# Minibinder variants against glutamyl-tRNA amidotransferase

The target was glutamyl-tRNA amidotransferase from Actinomycetes, possibly a single domain of it.

Target sequence: MRTKLRRGLTDAIKGKDRVAVSAIRSALAAIDNSEAPSVEHQALPVAGVGSTEIDRLELTDADVQAIVEAEVRQRTEAADEYAQLGRDDQATRLRAEAEVLRRYLPDS

Starting binder sequence: MSEEDKKISDILVDLLNVVDDAMTATSLAAVASAKSLRKAGSSQEAVRETKKFFFSIYDPLAKILSTLKKMYSAL

A model of the two together, with the target as the first chain:
């Protein structure tokens, strides 16, 4: 999924699709933030283990998918609130971003 | 398009992207903040004032975006 998102970002930049660029960049940032070493990981010291190898064990493909699904849900829920407030431009933009990210989910 | 126009166009595209990103971040932060306040049991008035604060940030960004779009169209 991560490789597909990076390829999609490249394609969106080439196509000057600002909605897709914003959505995909945000999803990749959310994935990167979830891979940051946690303080709790440092609280469980393992003798002889280098710190860099531990970072690769924190996210699976399912974890990445869950992050992208949360990004979609966040945008659709926010868009519904903005539509109720009469802020249709904000609602439309967020729904468009959610639609971009749905393309990377398995049933899209 | 002249060489100078191409440089201006590249700058405007960069600015459009930055403003778009800021507008999305502001919009999502407003909803996330309101959700957190509701979960904490805050009053509806506190939730409304928080949304009003984020609109005070979003609305100038939307004006900047509109101006940048006009400048880009003029190239």
């Amino acid at each position: 999924m991560r490789t597909k998102l990076r390829r999609g970002l490249t394609d969106a930049i080439k196509g000057k699709d600002r909605v897709a660029v914003s959505a995909i960049r945000s999803a990749l940032a959310a994935i990167d933030n979830s891979e940051a070493p946690s303080v709790e990981h440092q609280a469980l010291p393992v003798a002889g283990v280098g710190s860099t190898e531990i970072d690769r064990l924190e996210l699976t493909d399912a974890d990445v998918q869950a992050i992208v699904e949360a990004e979609v849900r966040q945008r659709t829920e926010a868009a519904d609130e903005y539509a109720q407030l009469g802020r249709d431009d904000q609602a439309t933009r967020l729904r468009a971003e959610a639609e971009v990210l749905r393309r990377y989910l398995p049933d899209s | 398009m002249s060489e100078e126009d191409k440089k201006i166009s590249d700058i405007l595209v960069d600015l459009l992207n930055v403003v778009d990103d800021a507008m999305t971040a502001t919009s999502l932060a407003a909803v996330a903040s309101a959700k957190s306040l509701r979960k904490a049991g805050s009053s509806q008035e506190a939730v409304r004032e928080t949304k009003k604060f984020f609109f005070s940030i979003y609305d100038p960004l939307a004006k900047i975006l509109s101006t940048l779009k006009k400048m880009y169209s003029a190239l």

All structures, and all judgments of whether a mutation raised, lowered or preserved binding, were computed rather than measured.

## The two binder helices

Trial 1 introduced Asn17Trp in the binder's first helix; relative to the starting design, predicted binding deteriorated. Asn17 had only grazed target Arg18. The tryptophan variant could not be placed on the target with confidence, so there were no reliable new contacts to explain the loss. The starting design remained the running best.

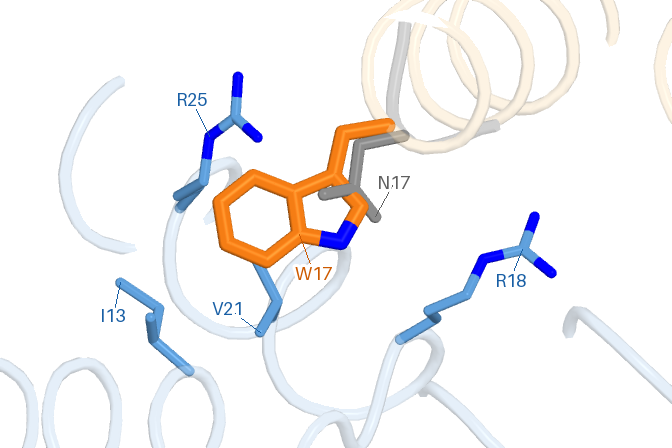
Asn17Trp beside target Ile13, Arg18, Val21 and Arg25, with the old side chain in gray, the new one in orange and target residues in blue. The close-ups each come from a single predicted structure, whose polar contacts are dashed; the text follows the consensus of the predictions, so the two can differ.

Trial 2, Lys51Phe in the second helix, was predicted to give a far better binder. Lys51 had formed a salt bridge with target Glu81, whereas the phenylalanine packed against Glu81, Tyr82 and Leu85. An exposed salt bridge often contributes little because water competes for both charges, and covering the tyrosine and leucine with a nonpolar ring was probably worth much more. Phe51 was carried forward.

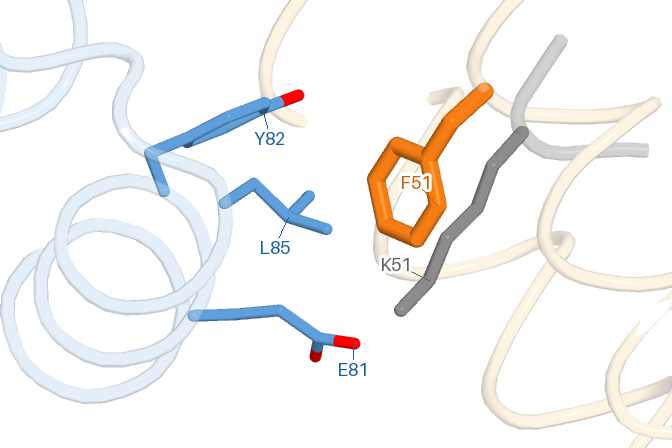
Lys51Phe with target Glu81, Tyr82 and Leu85.

In trial 3, computed affinity following Leu65His decreased against the running best. Leu65, in the second helix, had lightly brushed target Arg18, and the histidine found no lasting partner. Elsewhere, binder Asp20, Met23 and Thr24 gained contacts with target Arg93, and binder Lys69 no longer lay near the like charge of target Arg18. However, Asp20 lost its salt bridge to Arg18, and binder Leu28 lost its packing against target Leu94. These indirect losses may have outweighed the gains, and Leu65 stayed.

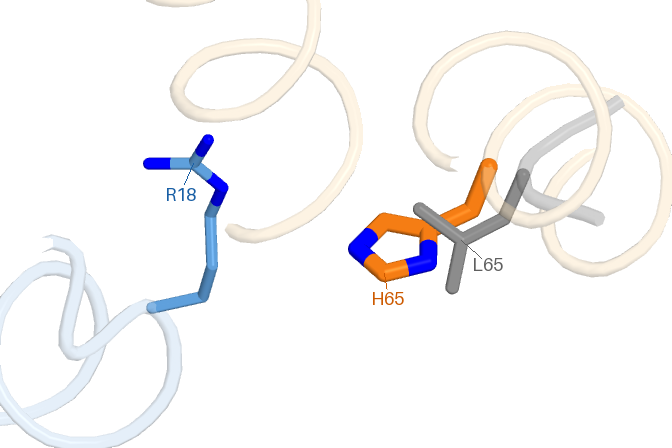
Leu65His with target Arg18.

## The first helix near target Ser22 and Ile13

When it came to Asp21Ala in trial 4, modelled binding got better. Asp21 had made a hydrogen bond to target Ser22 and a salt bridge to target Arg25, while the alanine scarcely reached Ser22. Farther along the helix, binder Met23 gained packing against target Arg93 and binder Ser27 against target Leu94, although binder Asp20 stopped packing against Arg93. The aspartate's polar contacts may not have repaid the cost of shedding its water, and alanine is also the better helix former. Ala21 joined Phe51 in the running best.

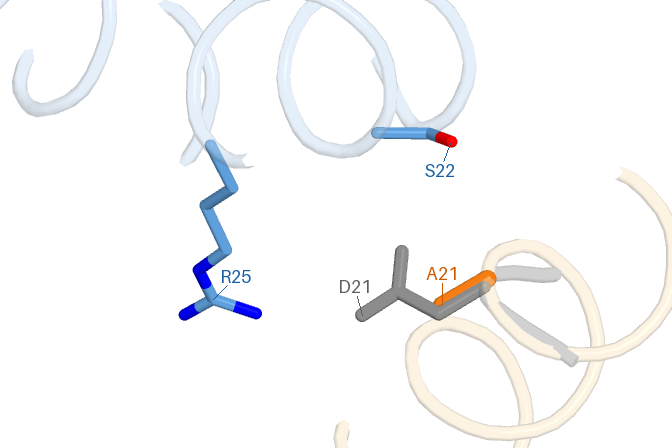
Asp21Ala with target Ser22 and Arg25.

Following Val13Phe in trial 5, predicted binding was enhanced. Val13 had made no persistent contact with the target, but the longer phenylalanine reached target Ile13, Lys16 and Arg18. Lysine and arginine carry their charges on hydrocarbon stems, which together with an isoleucine can offer a ring a nonpolar resting place. This added packing probably explained the gain, and Phe13 was kept.

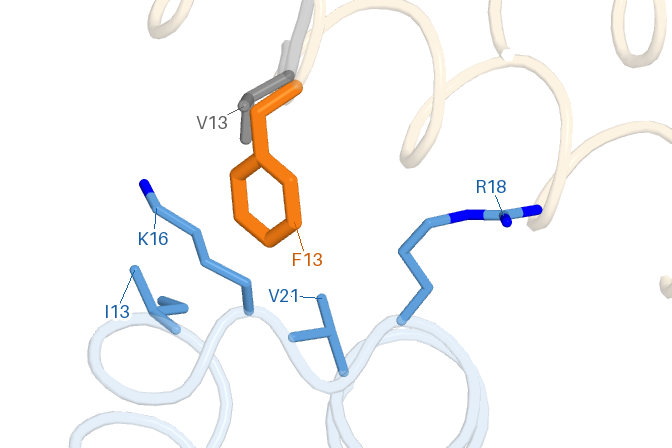
Val13Phe with target Ile13, Lys16, Arg18 and Val21.

## The second helix away from the contact surface

Trial 6 introduced Thr67Ile; relative to the running best, predicted binding was essentially unchanged. Neither threonine nor isoleucine held a contact with the target, so the added nonpolar surface had nothing across the interface to cover. The mutation was not carried forward.

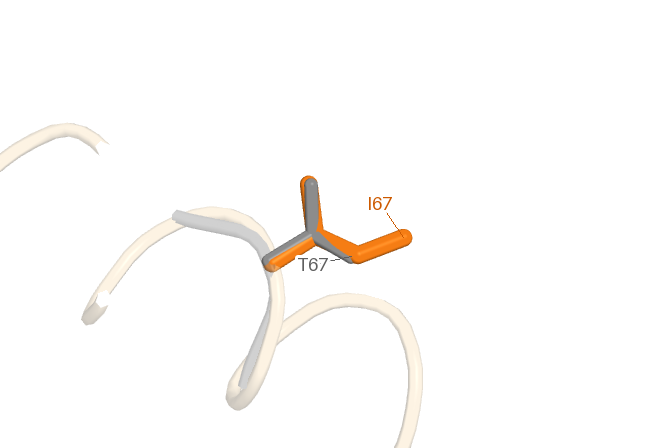
Thr67Ile, with no target residue near enough to be drawn.

## The surfaces around target Tyr82 and Arg18

Trial 7, Ser27Ile in the first helix, was predicted to give a far worse binder. Ser27 had packed against target Tyr82 and Leu94, with a backbone-mediated hydrogen bond to Tyr82 and another hydrogen bond to target Gln90. Isoleucine kept the Tyr82 and Leu94 contacts but replaced the bond to Gln90 with packing. A bulky, branched side chain probably crowded this site, and the missing hydroxyl may have added to the penalty. Ser27 was retained.

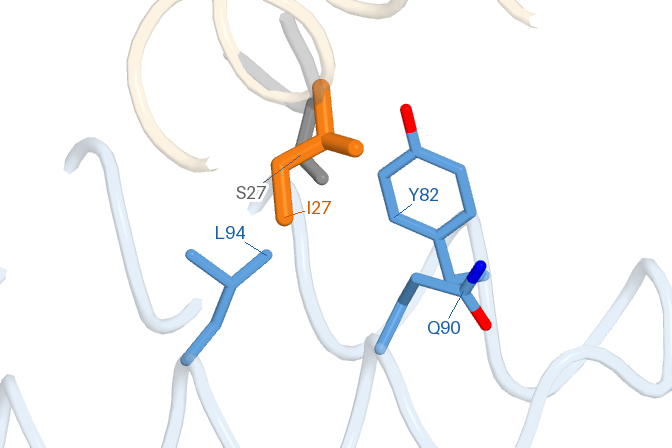
Ser27Ile with target Tyr82, Gln90 and Leu94.

In trial 8, with the running best as reference, computed affinity fell after Phe51Ser. The ring's packing against target Glu81, Tyr82 and Leu85 disappeared, and the short serine put no stable contact in its place. Both lysine and serine thus ranked below phenylalanine, supporting the inference that this patch rewarded a large nonpolar group. Phe51 stayed.

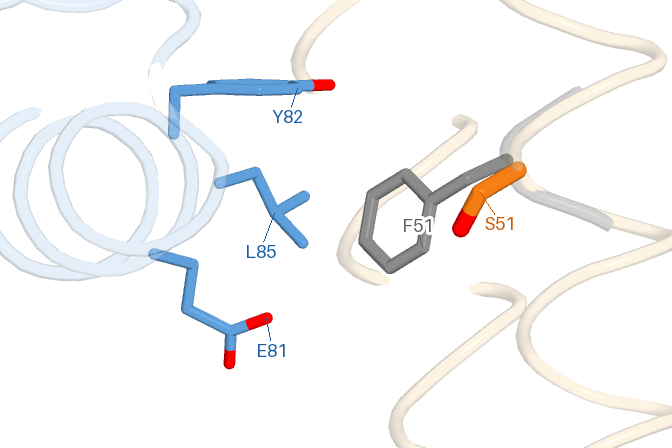
Phe51Ser with target Glu81, Tyr82 and Leu85.

As for Leu16Ser in trial 9, modelled binding got worse. This first-helix position packed against target Arg18 with either side chain, so the contacts alone did not explain the result. Leucine may have covered more of the arginine's stem or supported the binder's helix better, and it was kept.

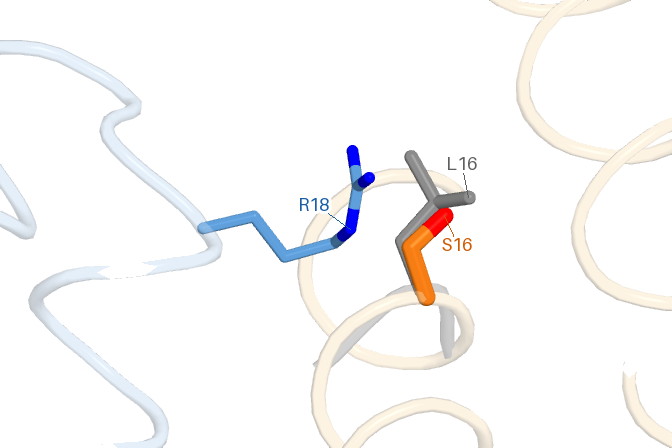
Leu16Ser with target Arg18.

Following Phe55Tyr in trial 10, predicted binding was practically unaltered. Phe55, one turn from Phe51 on the second helix, had lain against target Tyr82 and Arg87, and the tyrosine kept only the Arg87 contact. Either aromatic ring seemed adequate beside that arginine, with no evident benefit from the extra hydroxyl. The running best kept Phe55.

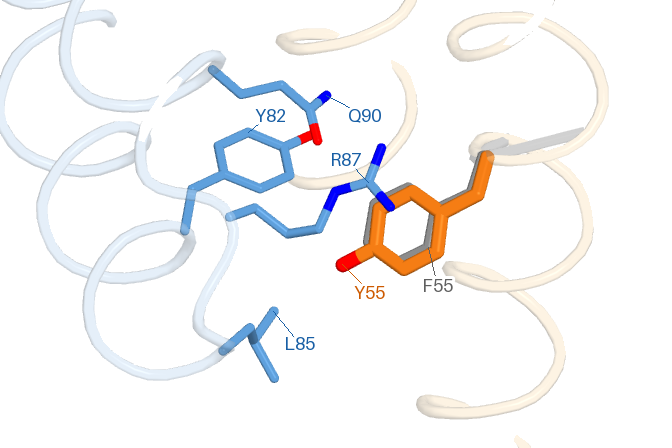
Phe55Tyr with target Tyr82, Leu85, Arg87 and Gln90.

Trial 11 introduced Ser27Asn; compared with the running best, predicted binding weakened. Asparagine preserved the hydrogen bonds to target Tyr82 and Gln90, but packed against Tyr82 and Gln90 where serine had packed against Tyr82 and Leu94. Binder Val31 gained contact with target Glu81, while binder Met23 lost contact with target Arg93. Hydrogen bonding was therefore apparently not enough. Asparagine and isoleucine are both larger than serine, which suggested that space was the shared problem, and Ser27 again stayed.

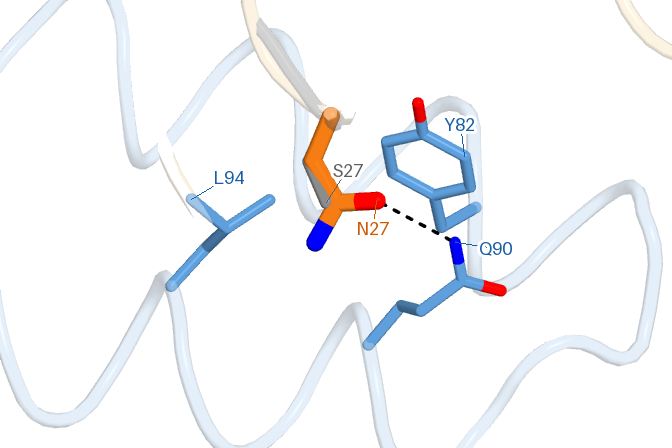
Ser27Asn with target Tyr82, Gln90 and Leu94.

Trial 12, Val31His in the first helix, was computed to be a roughly neutral change. Valine had rested against target Ala78 and Tyr82. Histidine instead packed against target Glu77, Ala78 and Glu81 and formed a hydrogen bond with Glu81. Its new contacts with the acidic residues may simply have offset the loss of packing against Tyr82. Val31 was retained.

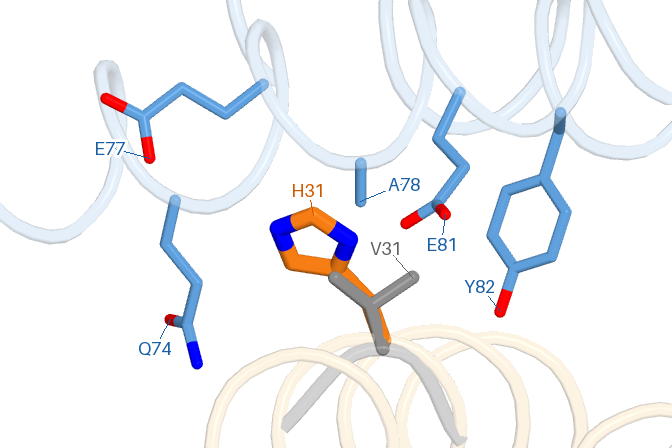
Val31His with target Gln74, Glu77, Ala78, Glu81 and Tyr82.

## The edge at target Lys16, Arg18 and Val21

In trial 13, predicted affinity following Tyr72Arg was maintained at about the level of the running best. Tyr72, near the end of the second helix, had made only glancing contact with target Lys16. Arginine put a positive charge close to that lysine, which would ordinarily be unfavorable, but flexible side chains at an interface edge can be screened by solvent. The mutation was not adopted.

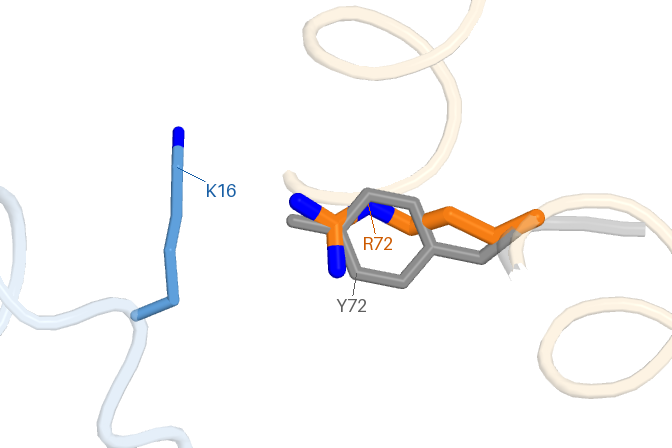
Tyr72Arg with target Lys16.

When it came to Lys69Tyr in trial 14, modelled binding stayed about where it was. Lys69, also on the second helix, had sat near the like charge of target Arg18, and the tyrosine only skimmed that residue. Removing the charge brought no clear benefit, suggesting that any repulsion had been weak. Lys69 remained.

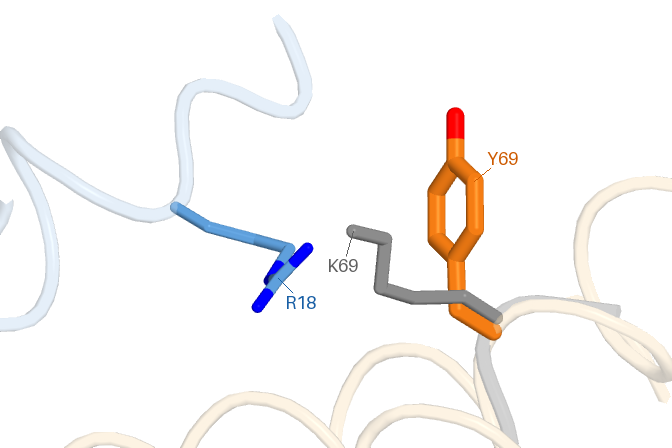
Lys69Tyr with target Arg18.

Following Asn17Trp in trial 15, now made in a binder carrying Phe13, Ala21 and Phe51, predicted binding was greatly reduced. In this background Asn17 packed against target Val21. The tryptophan touched both Val21 and target Arg25, and binder Phe13 also gained contact with Val21. These added contacts did not account for the loss. Since tryptophan had fared poorly in both backgrounds, its bulk was perhaps hard to accommodate between the two proteins. Asn17 was kept.

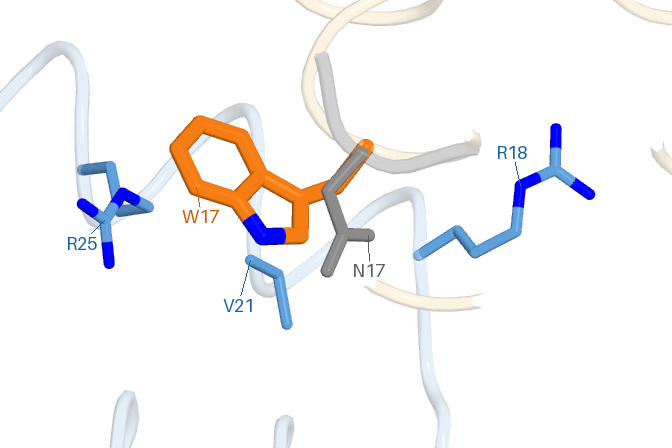
Asn17Trp with target Arg18, Val21 and Arg25.

Trial 16 introduced Phe13Trp; relative to the running best, predicted binding remained much the same. Tryptophan kept the packing against target Lys16 and Arg18 but lost target Ile13. Binder Asp20 gained packing against Arg18, while binder Asn17 lost its contact with target Val21. Both aromatic residues reached a surface that valine had missed, and the larger ring appeared to offer nothing more. Phe13 stayed.

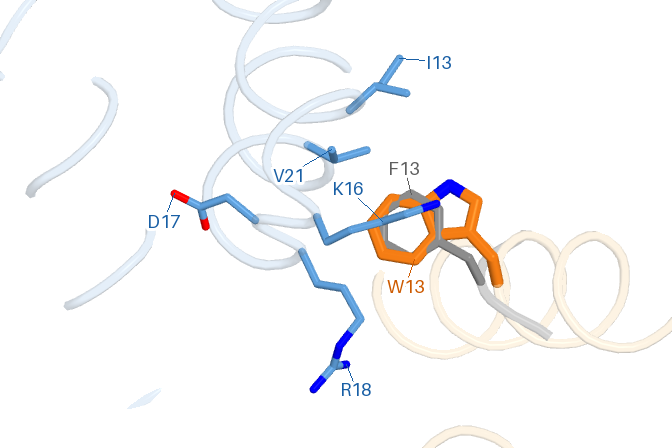
Phe13Trp with target Ile13, Lys16, Asp17, Arg18 and Val21.

## The whole interface

The best design overall was Val13Phe+Asp21Ala+Lys51Phe. It was predicted to bind far better than the starting design, and its interface was modelled with confidence.

Final binder sequence: MSEEDKKISDILFDLLNVVDAAMTATSLAAVASAKSLRKAGSSQEAVRETFKFFFSIYDPLAKILSTLKKMYSAL

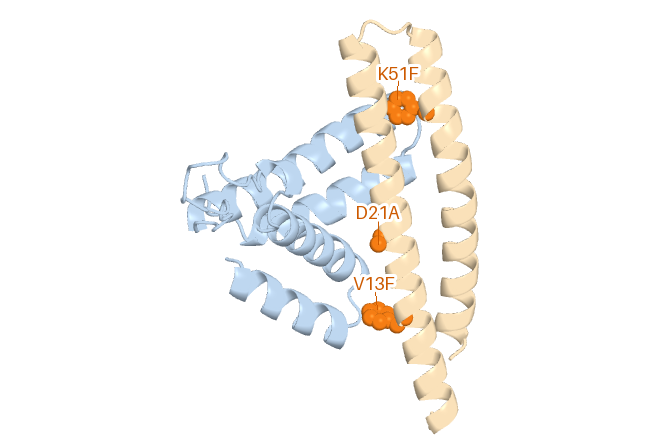
The whole final complex, with the target in pale blue, the binder in pale orange and the side chains that differ from the start as orange spheres.

The predictions favored an aromatic side chain on each of two target patches. Binder Phe51, against target Glu81, Tyr82 and Leu85, gave the largest gain, while phenylalanine or tryptophan at binder position 13 covered target Lys16 and Arg18. Between these patches, they favored small residues at two binder positions: alanine over aspartate at 21, and serine at 27, where it fitted against target Tyr82 and Leu94 and formed a hydrogen bond with Gln90. Leucine was preferred to serine at binder position 16 and to histidine at 65.

Other contacts in the final model were never varied, so their individual worth remained unknown. Binder Asp10, Asp20 and Asp59 formed salt bridges with the target's basic residues, and binder Arg38 paired with target Glu81. Binder Thr24 formed a hydrogen bond with target Glu97, and binder Met23, Leu28 and Tyr58 supplied further packing.

The substitutions tried at binder positions 31, 55, 67, 69 and 72 made little predicted difference. What the predictions disfavored was tryptophan at binder position 17, a larger side chain at 27 even when it kept the hydrogen bonds, and the polar replacements tried for the nonpolar residues at 16, 51 and 65.